# Substitutions at the interface of an antibody Fv with PilL

The target was the type IV pilus assembly protein PilL of Desulfofervidus auxilii, or possibly one domain of it: MRKRWLCLTFIGIMLFFLTHTGFTHGHYYFNGKVNAISKGYINVSGKDFYITQDCRVAIHKKVNGAFFENPASLRDIKIGDWVTVKVIGNLVTEILIERYKR

The starting binder was an antibody Fv with these heavy and light variable domains: VH: EVQLLESGGGLVQPGGSLRLSCAASGFTFSDYDMSWVRQAPGKGLELVSDILSKKKSGATYYSDSVKDRFTISRDDSKNTLYLQMNSLRAEDTAVYYCTVSRNDAMAYWGQGTLVTVSS VL: DIQLTQSPSSLSASVGDRVTITCRASQSLDTDPIIQLHWYQQKPGKAPKLLIYRVSNLQSGVPSRFSGSGSGTDFTLTISSLQPEDFATYYCQHTEVIWSTFGGGTKVEIK

The site lay across strands, loops and a helical stretch of the target. Its charged side chains formed salt bridges: Lys39 with heavy Asp50, Asp54 with heavy Lys67, and Arg75 with light Asp32. Target Ile37, Ile51 and Leu74 offered nonpolar surface to CDR-L3, while Ile79 met CDR-L1 and Tyr50 met CDR-H2.

Numbering is sequential along each chain and follows no antibody scheme. Binder residues are labelled heavy or light, and all others belong to the target. Every structure and change in binding described here was computed, not measured.

## Trial 1: heavy Leu52 to Ile and light Leu29 to Pro

With heavy Leu52 changed to Ile and light Leu29 to Pro, predicted affinity was lower, and the starting design remained the running best. Heavy Leu52, in CDR-H2, had rested against target Lys39 and Gly40, while light Leu29, in CDR-L1, had grazed Arg75. The variant could not be placed reliably on the target. Isoleucine branches near the backbone and proline restricts it, so either might have disturbed its loop.

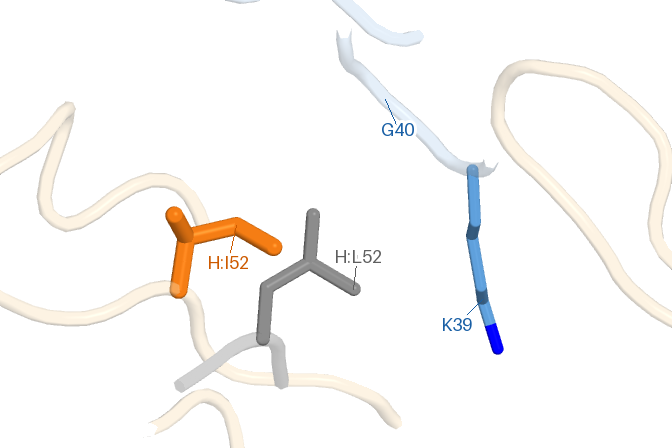
Heavy Leu52 to Ile beside target Lys39 and Gly40, with the old side chain gray, the new one orange and target residues blue. Each close-up shows one of several predicted models, with close polar atoms joined by dashes; a bond that most other predictions lack is treated as absent in the text.

## Trial 2: light Pro33 to Tyr and light Glu96 to Asp

Changing light Pro33 to Tyr and light Glu96 to Asp gave a predicted gain, and both were carried forward. The CDR-L1 tyrosine kept the contact with target Ile79 and extended to Ala36. In CDR-L3, the glutamate had only skimmed Lys39 and Arg75, whereas the shorter aspartate formed a salt bridge with Arg75.

The pose also shifted. Hydrogen bonds to target Ile51 and Gln53 passed from heavy Tyr61 and heavy Tyr62 to heavy Ser57 and heavy Thr60. This trial alone could not divide the credit between the substitutions.

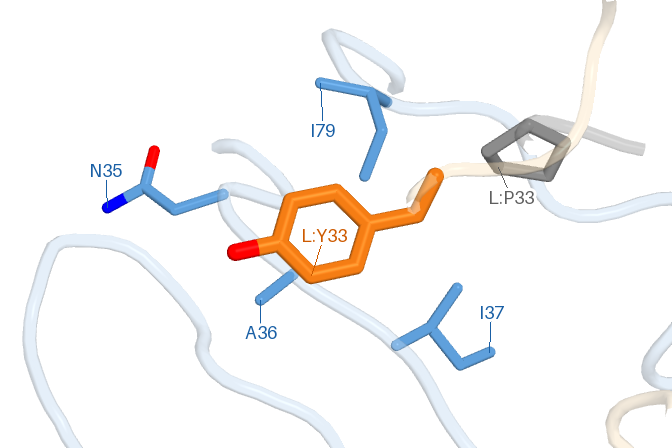
Light Pro33 to Tyr, with target Asn35, Ala36, Ile37 and Ile79.

## Trial 3: light Tyr33 to Pro

Returning light Tyr33 to Pro ranked worse, so the tyrosine stayed. Proline still met target Ile79 but lay against Ile37 in place of Ala36, and the backbone of light Ile98 lost a hydrogen bond to Lys39. Because light Asp96 was retained, the comparison isolated a benefit of tyrosine in this background, perhaps from its broader packing surface.

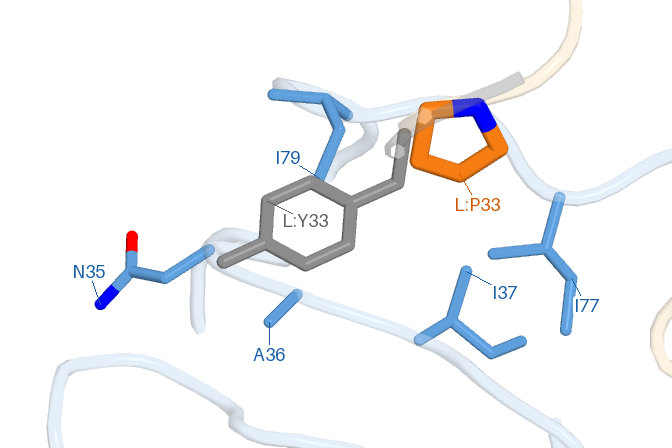
Light Tyr33 to Pro, with target Ala36, Ile37 and Ile79 among the neighbors.

## Trial 4: light Trp99 to Tyr

The substitution of light Trp99 to Tyr produced a large predicted loss and was not kept. This CDR-L3 tryptophan had made only glancing contact with target Lys39 and Arg75, and the smaller ring merely brushed Gln53. Meanwhile, the hydrogen bonds to Ile51 and Gln53 reverted to heavy Tyr61 and heavy Tyr62. The faint contacts of the rings themselves did not explain so large an effect.

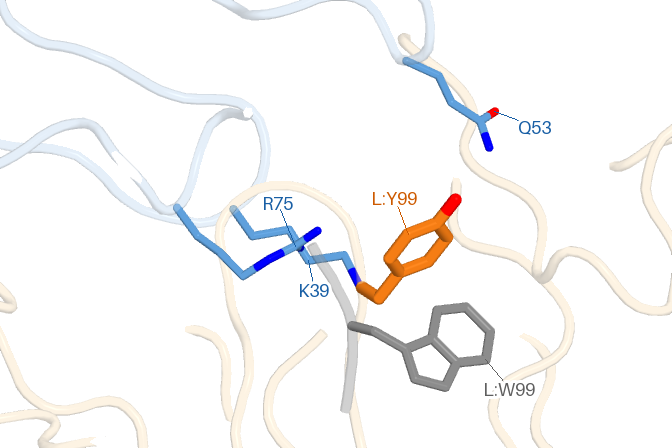
Light Trp99 to Tyr, with target Lys39, Gln53 and Arg75.

## Trial 5: light Asp96 to Glu and light Val97 to Ile

A variant combining light Asp96 to Glu with light Val97 to Ile was predicted to bind far more weakly, leaving the running best unchanged. Glutamate preserved the salt bridge with target Arg75. Isoleucine covered Ile37, Ser38 and Leu74 as valine had, and gained a hydrogen bond between its backbone and that of Gly40, but no longer lay against Arg75. The pose shifted, possibly because the adjacent side chains had both grown, though neither could be blamed individually.

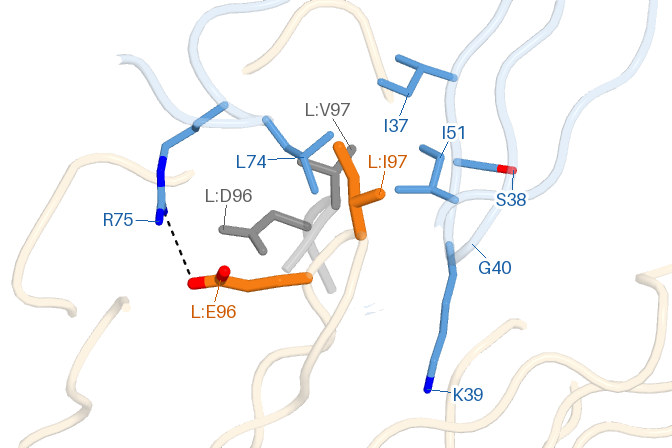
Light Val97 to Ile and light Asp96 to Glu, with target residues including Ile37, Ser38, Gly40, Leu74 and Arg75.

## Trial 6: heavy Ser57 to Gly and heavy Ala59 to Gly

Changing heavy Ser57 to Gly and heavy Ala59 to Gly was computed to be unfavorable, and the pair was discarded. The serine's hydrogen bond to the backbone of target Ile51 disappeared, as did the alanine's packing against Gln53, leaving only marginal contact with Leu91 and Gln53. Glycine also loosens a backbone, so CDR-H2 may have become harder to hold in place.

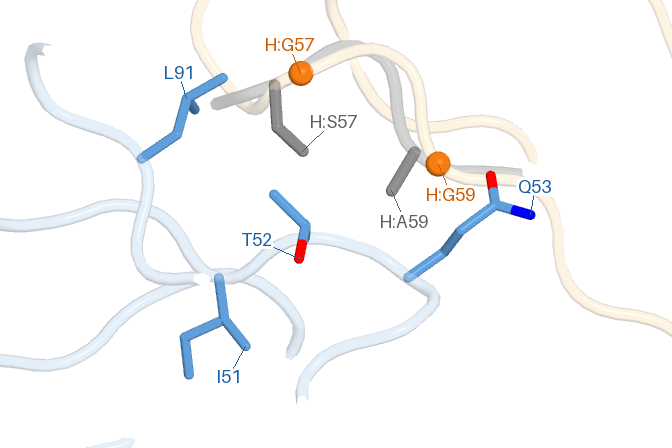
Heavy Ser57 to Gly and heavy Ala59 to Gly, with target Ile51, Thr52, Gln53 and Leu91.

## Trial 7: heavy Ser57 to Glu

Predicted affinity was higher after the substitution of heavy Ser57 to Glu, which entered the running best. Where serine had bonded to the backbone of target Ile51, glutamate lay against Tyr50 and hydrogen-bonded to Asn90. Its length probably suited this spot, supplying methylene groups for an aromatic neighbor and a carboxylate for an amide.

The pose shifted as well. Heavy Lys56 bonded to the backbone of Lys39, and heavy Tyr61 and heavy Tyr62 recovered their bonds to Ile51 and Gln53, while heavy Ala59 and heavy Thr60 released Gln53.

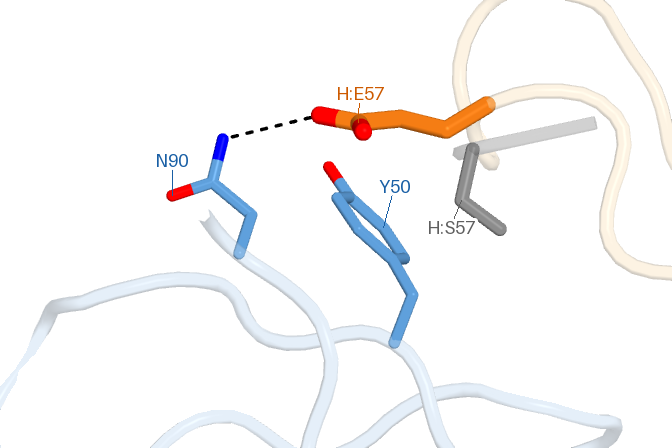
Heavy Ser57 to Glu, with target Tyr50 and Asn90 and the old binder laid onto the new pose.

## Trial 8: heavy Asn103 to Asp

Changing heavy Asn103 to Asp left predicted affinity essentially unchanged, and the asparagine was retained. Neither residue at this CDR-H3 position made a persistent contact with the target, so the added charge presumably found no partner.

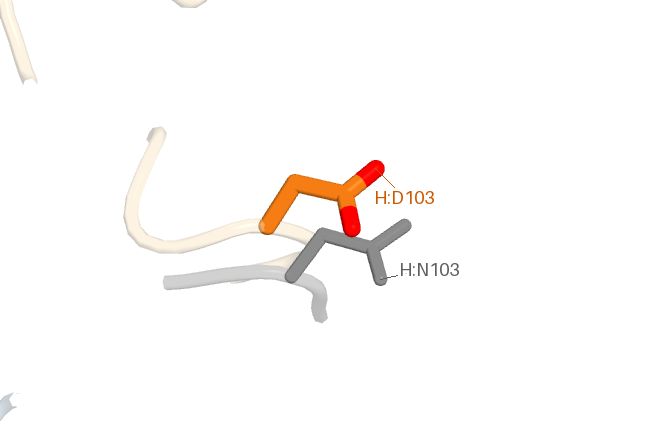
Heavy Asn103 to Asp, with no target residue near enough to be drawn.

## Trial 9: light Trp99 to Tyr

On its second appearance, light Trp99 to Tyr ranked better and was carried forward. The tryptophan had skimmed target Lys39 and Gln53, and tyrosine again only brushed Gln53. Elsewhere, heavy Asp50 gained packing against Lys39, heavy Tyr61 met Gly40, and light Thr31 hydrogen-bonded to Arg75. Light Asp32 let go of Ile79, and light Tyr33 of Ile37.

Only heavy Glu57 distinguished this background from that of trial 4. The effect of the smaller ring therefore seemed indirect, and dependent on how the rest of the Fv was seated.

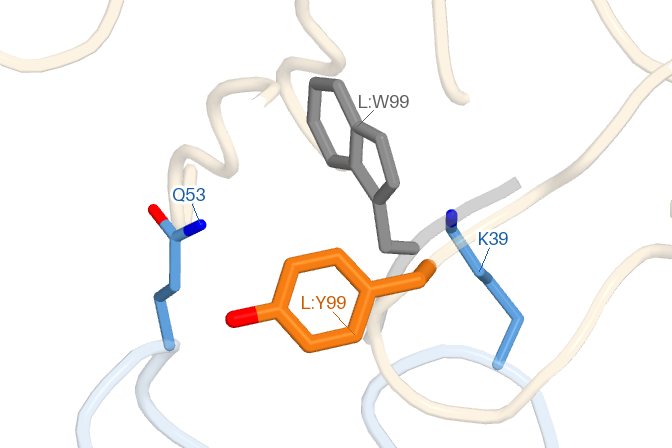
Light Trp99 to Tyr, with target Lys39 and Gln53.

## Trial 10: light Asp96 to Glu

Lengthening light Asp96 to Glu was computed to be strongly unfavorable, so aspartate remained. Glutamate still lay against target Arg75 but lacked the salt bridge. Arg75 also lost its salt bridge with light Asp32 and its hydrogen bond with light Thr31. The charge was the same, which pointed to geometry. Glutamate could pair with this arginine, as in trial 5, but aspartate apparently fitted better among the surrounding contacts.

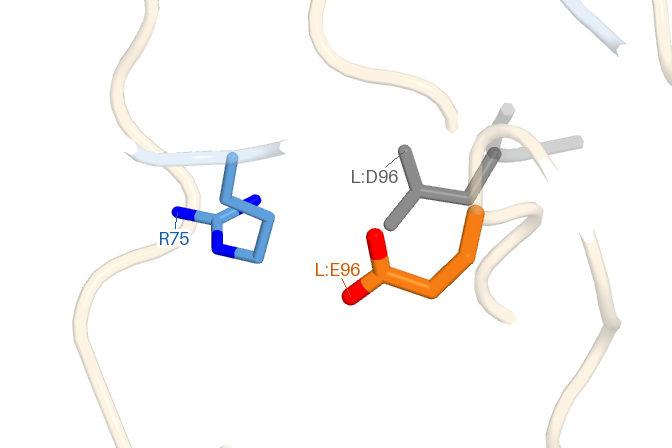
Light Asp96 to Glu, with target Arg75.

## Trial 11: light Asp32 to Thr and light Thr95 to Pro

The combination of light Asp32 to Thr and light Thr95 to Pro ranked far worse and was dropped. The aspartate had paired with target Arg75, and light Thr95 had rested against Lys39. No dependable pose emerged for the variant. Removing a charge from CDR-L1 or constraining the backbone of CDR-L3 could each have contributed.

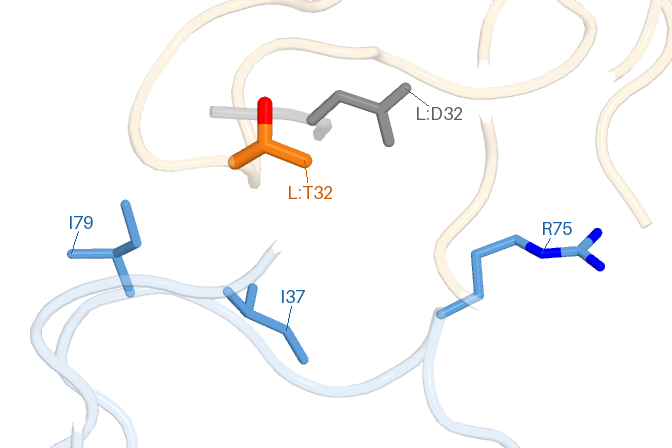
Light Asp32 to Thr, with target Ile37, Arg75 and Ile79.

## Trial 12: heavy Lys55 to Thr and heavy Asp104 to Ser

With heavy Lys55 changed to Thr and heavy Asp104 to Ser, the Fv was predicted to bind more weakly, and neither substitution was kept. In CDR-H2, the threonine's backbone hydrogen-bonded to target Tyr50, which lysine had hardly reached. In CDR-H3, aspartate had grazed Ser38 and Lys39, and serine grazed only Lys39. These contacts did not account for the result, although losing a negative charge near Lys39 may have mattered.

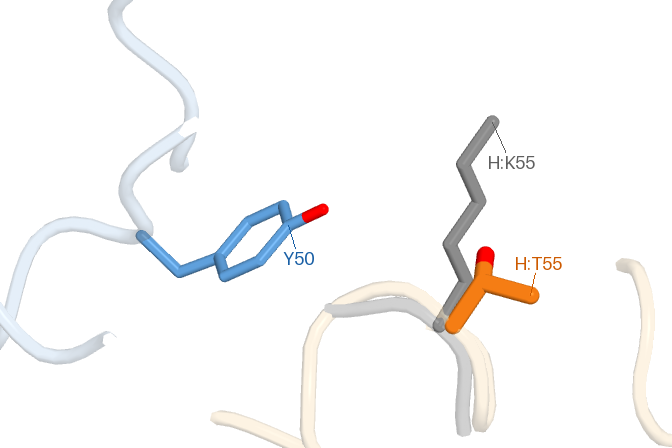
Heavy Lys55 to Thr, with target Tyr50.

## Trial 13: heavy Asp33 to Glu and light Thr95 to Tyr

Changing heavy Asp33 to Glu and light Thr95 to Tyr made predicted affinity much lower, and the running best stood. In CDR-H1, glutamate turned a faint contact with target Lys39 into packing and a salt bridge. Tyrosine kept the threonine's packing against that lysine and added a hydrogen bond to its backbone.

However, heavy Tyr61 lost its hold on Lys39 and Gly40, and light Thr31 its bond to Arg75. The larger side chains may have won their contacts by displacing more useful ones.

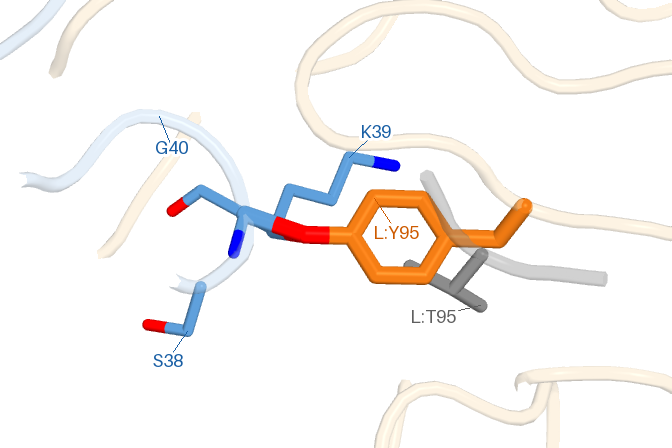
Light Thr95 to Tyr, with target Ser38, Lys39 and Gly40.

## Trial 14: heavy Ala59 to Val and light Tyr33 to Pro

Together, heavy Ala59 to Val and light Tyr33 to Pro were computed to be favorable, and both joined the running best. Alanine had only skimmed target Ile51, whereas valine made loose contact with Tyr50, Ile51, Thr52 and Leu91. Proline maintained the packing against Ile79. The backbone of heavy Lys55 gained a hydrogen bond to Tyr50, while heavy Asp50 lost packing against Lys39 and light Thr31 its bond to Arg75.

The predicted loss with proline in trial 3 might suggest crediting valine, but the background had changed and valine was never tried alone.

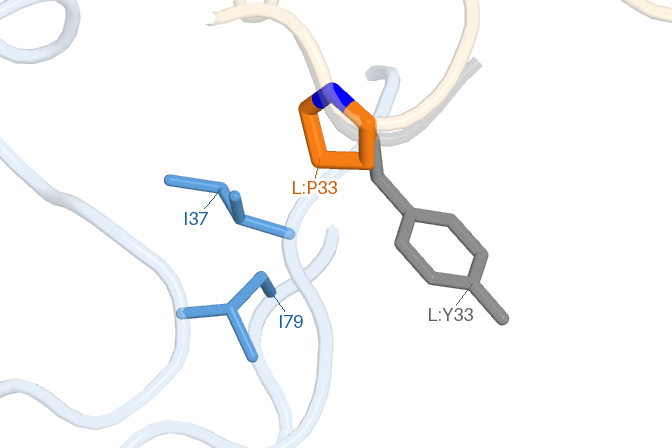
Light Tyr33 to Pro, with target Ile37 and Ile79.

## Trial 15: light Ile98 to Gln

The substitution of light Ile98 to Gln brought a predicted loss and was set aside. This CDR-L3 isoleucine had nestled against target Ile51, Gln53 and Leu74. Glutamine gave up Ile51 but hydrogen-bonded to the backbones of Thr52 and Gln53 and, through its own backbone, to Lys39. Those bonds may not have repaid the cost of stripping water from an amide beside nonpolar residues.

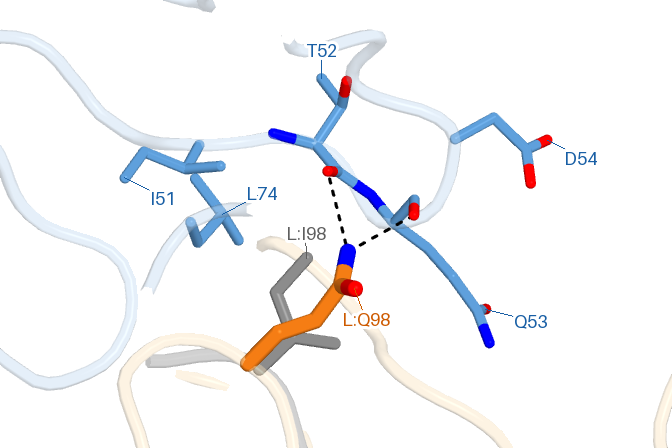
Light Ile98 to Gln, with target Ile51, Thr52, Gln53, Asp54 and Leu74.

## Trial 16: light Val97 to Ile and light Tyr99 to Trp

A variant with light Val97 changed to Ile and light Tyr99 to Trp ranked about level with the running best and was not adopted. Isoleucine preserved the packing against target Ile37 and Leu74 and the backbone bond with Gly40, and also reached Ser38. Tryptophan grazed Lys39 instead of Gln53, and heavy Tyr61 no longer lay against Gly40. The substitutions may each have been neutral, or their effects may have cancelled.

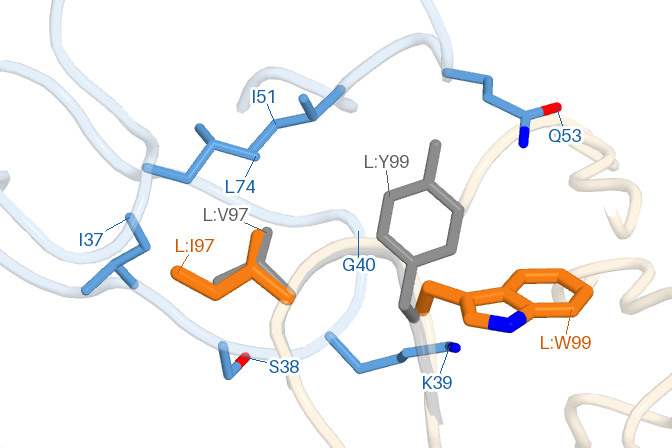
Light Val97 to Ile and light Tyr99 to Trp, with target residues including Ile37, Ser38, Lys39, Gly40, Gln53 and Leu74.

## Trial 17: light Ile98 to Val

Shortening light Ile98 to Val made little difference to predicted affinity, and isoleucine stayed. Like glutamine, valine kept target Gln53 and Leu74, lost Ile51, and bonded through its backbone to Lys39. That parallel suggested that polarity, more than the missing Ile51 contact, had been the drawback of glutamine.

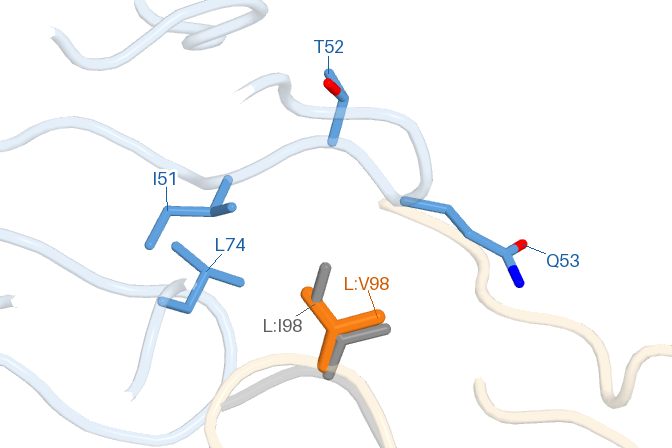
Light Ile98 to Val, with target Ile51, Thr52, Gln53 and Leu74.

## Trial 18: light Tyr99 to Gln

Changing light Tyr99 to Gln was computed to be roughly neutral, so tyrosine was retained. Its slight contact with target Gln53 vanished, and glutamine found no lasting partner. An aromatic ring was apparently dispensable here in this background.

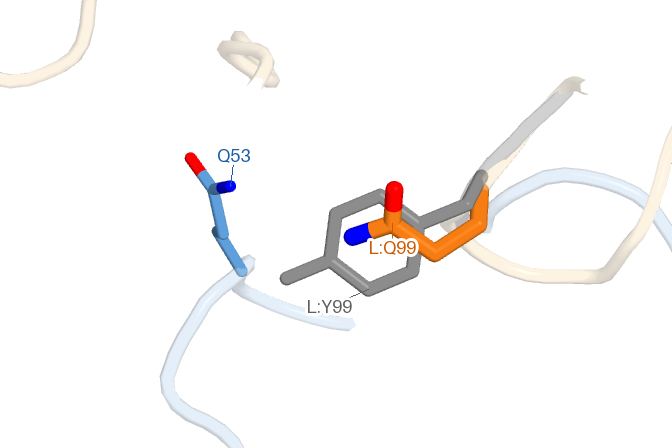
Light Tyr99 to Gln, with target Gln53.

## The resulting design

The best design overall was that of trial 14: VH: EVQLLESGGGLVQPGGSLRLSCAASGFTFSDYDMSWVRQAPGKGLELVSDILSKKKEGVTYYSDSVKDRFTISRDDSKNTLYLQMNSLRAEDTAVYYCTVSRNDAMAYWGQGTLVTVSS VL: DIQLTQSPSSLSASVGDRVTITCRASQSLDTDPIIQLHWYQQKPGKAPKLLIYRVSNLQSGVPSRFSGSGSGTDFTLTISSLQPEDFATYYCQHTDVIYSTFGGGTKVEIK

It ranked far better than the start, and its interface was predicted with confidence. It carried heavy Ser57 to Glu, heavy Ala59 to Val, light Glu96 to Asp and light Trp99 to Tyr. Light position 33 had returned to its original proline.

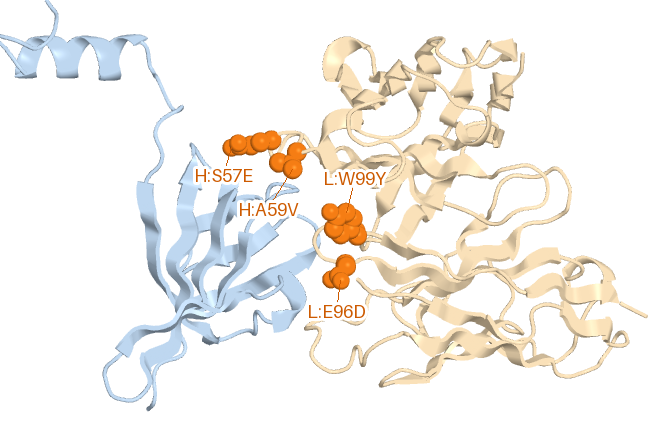
The whole final complex, with the target pale blue, the binder pale orange and side chains that differ from the start as orange spheres.

## What this target wants from a binder

Around target Arg75, the predictions favored a short acid at light position 96, accompanied by light Asp32. On the nonpolar surface around Leu74, they favored aliphatic side chains, with isoleucine or valine at light position 98. Beside it, light Val97 covered Ile37 and Leu74 and bonded to the backbone of Gly40.

At heavy position 57, they favored glutamate, long enough to reach Tyr50 and Asn90. The modelled interface also drew on the framework, through heavy Tyr61, heavy Tyr62 and the salt bridge from heavy Lys67 to Asp54. Target Lys39 was held by heavy Asp50, heavy Leu52 and light Thr95, among others.

The predictions argued against a longer acid at light position 96 and an amide at light position 98. Paired substitutions also cautioned, less specifically, against added glycines in CDR-H2, proline at light position 29 or 95, and more bulk around Lys39, even when it added polar bonds. Outcomes at light positions 33 and 99 varied with the accompanying residues, so choices there merit retesting whenever the rest of the interface changes.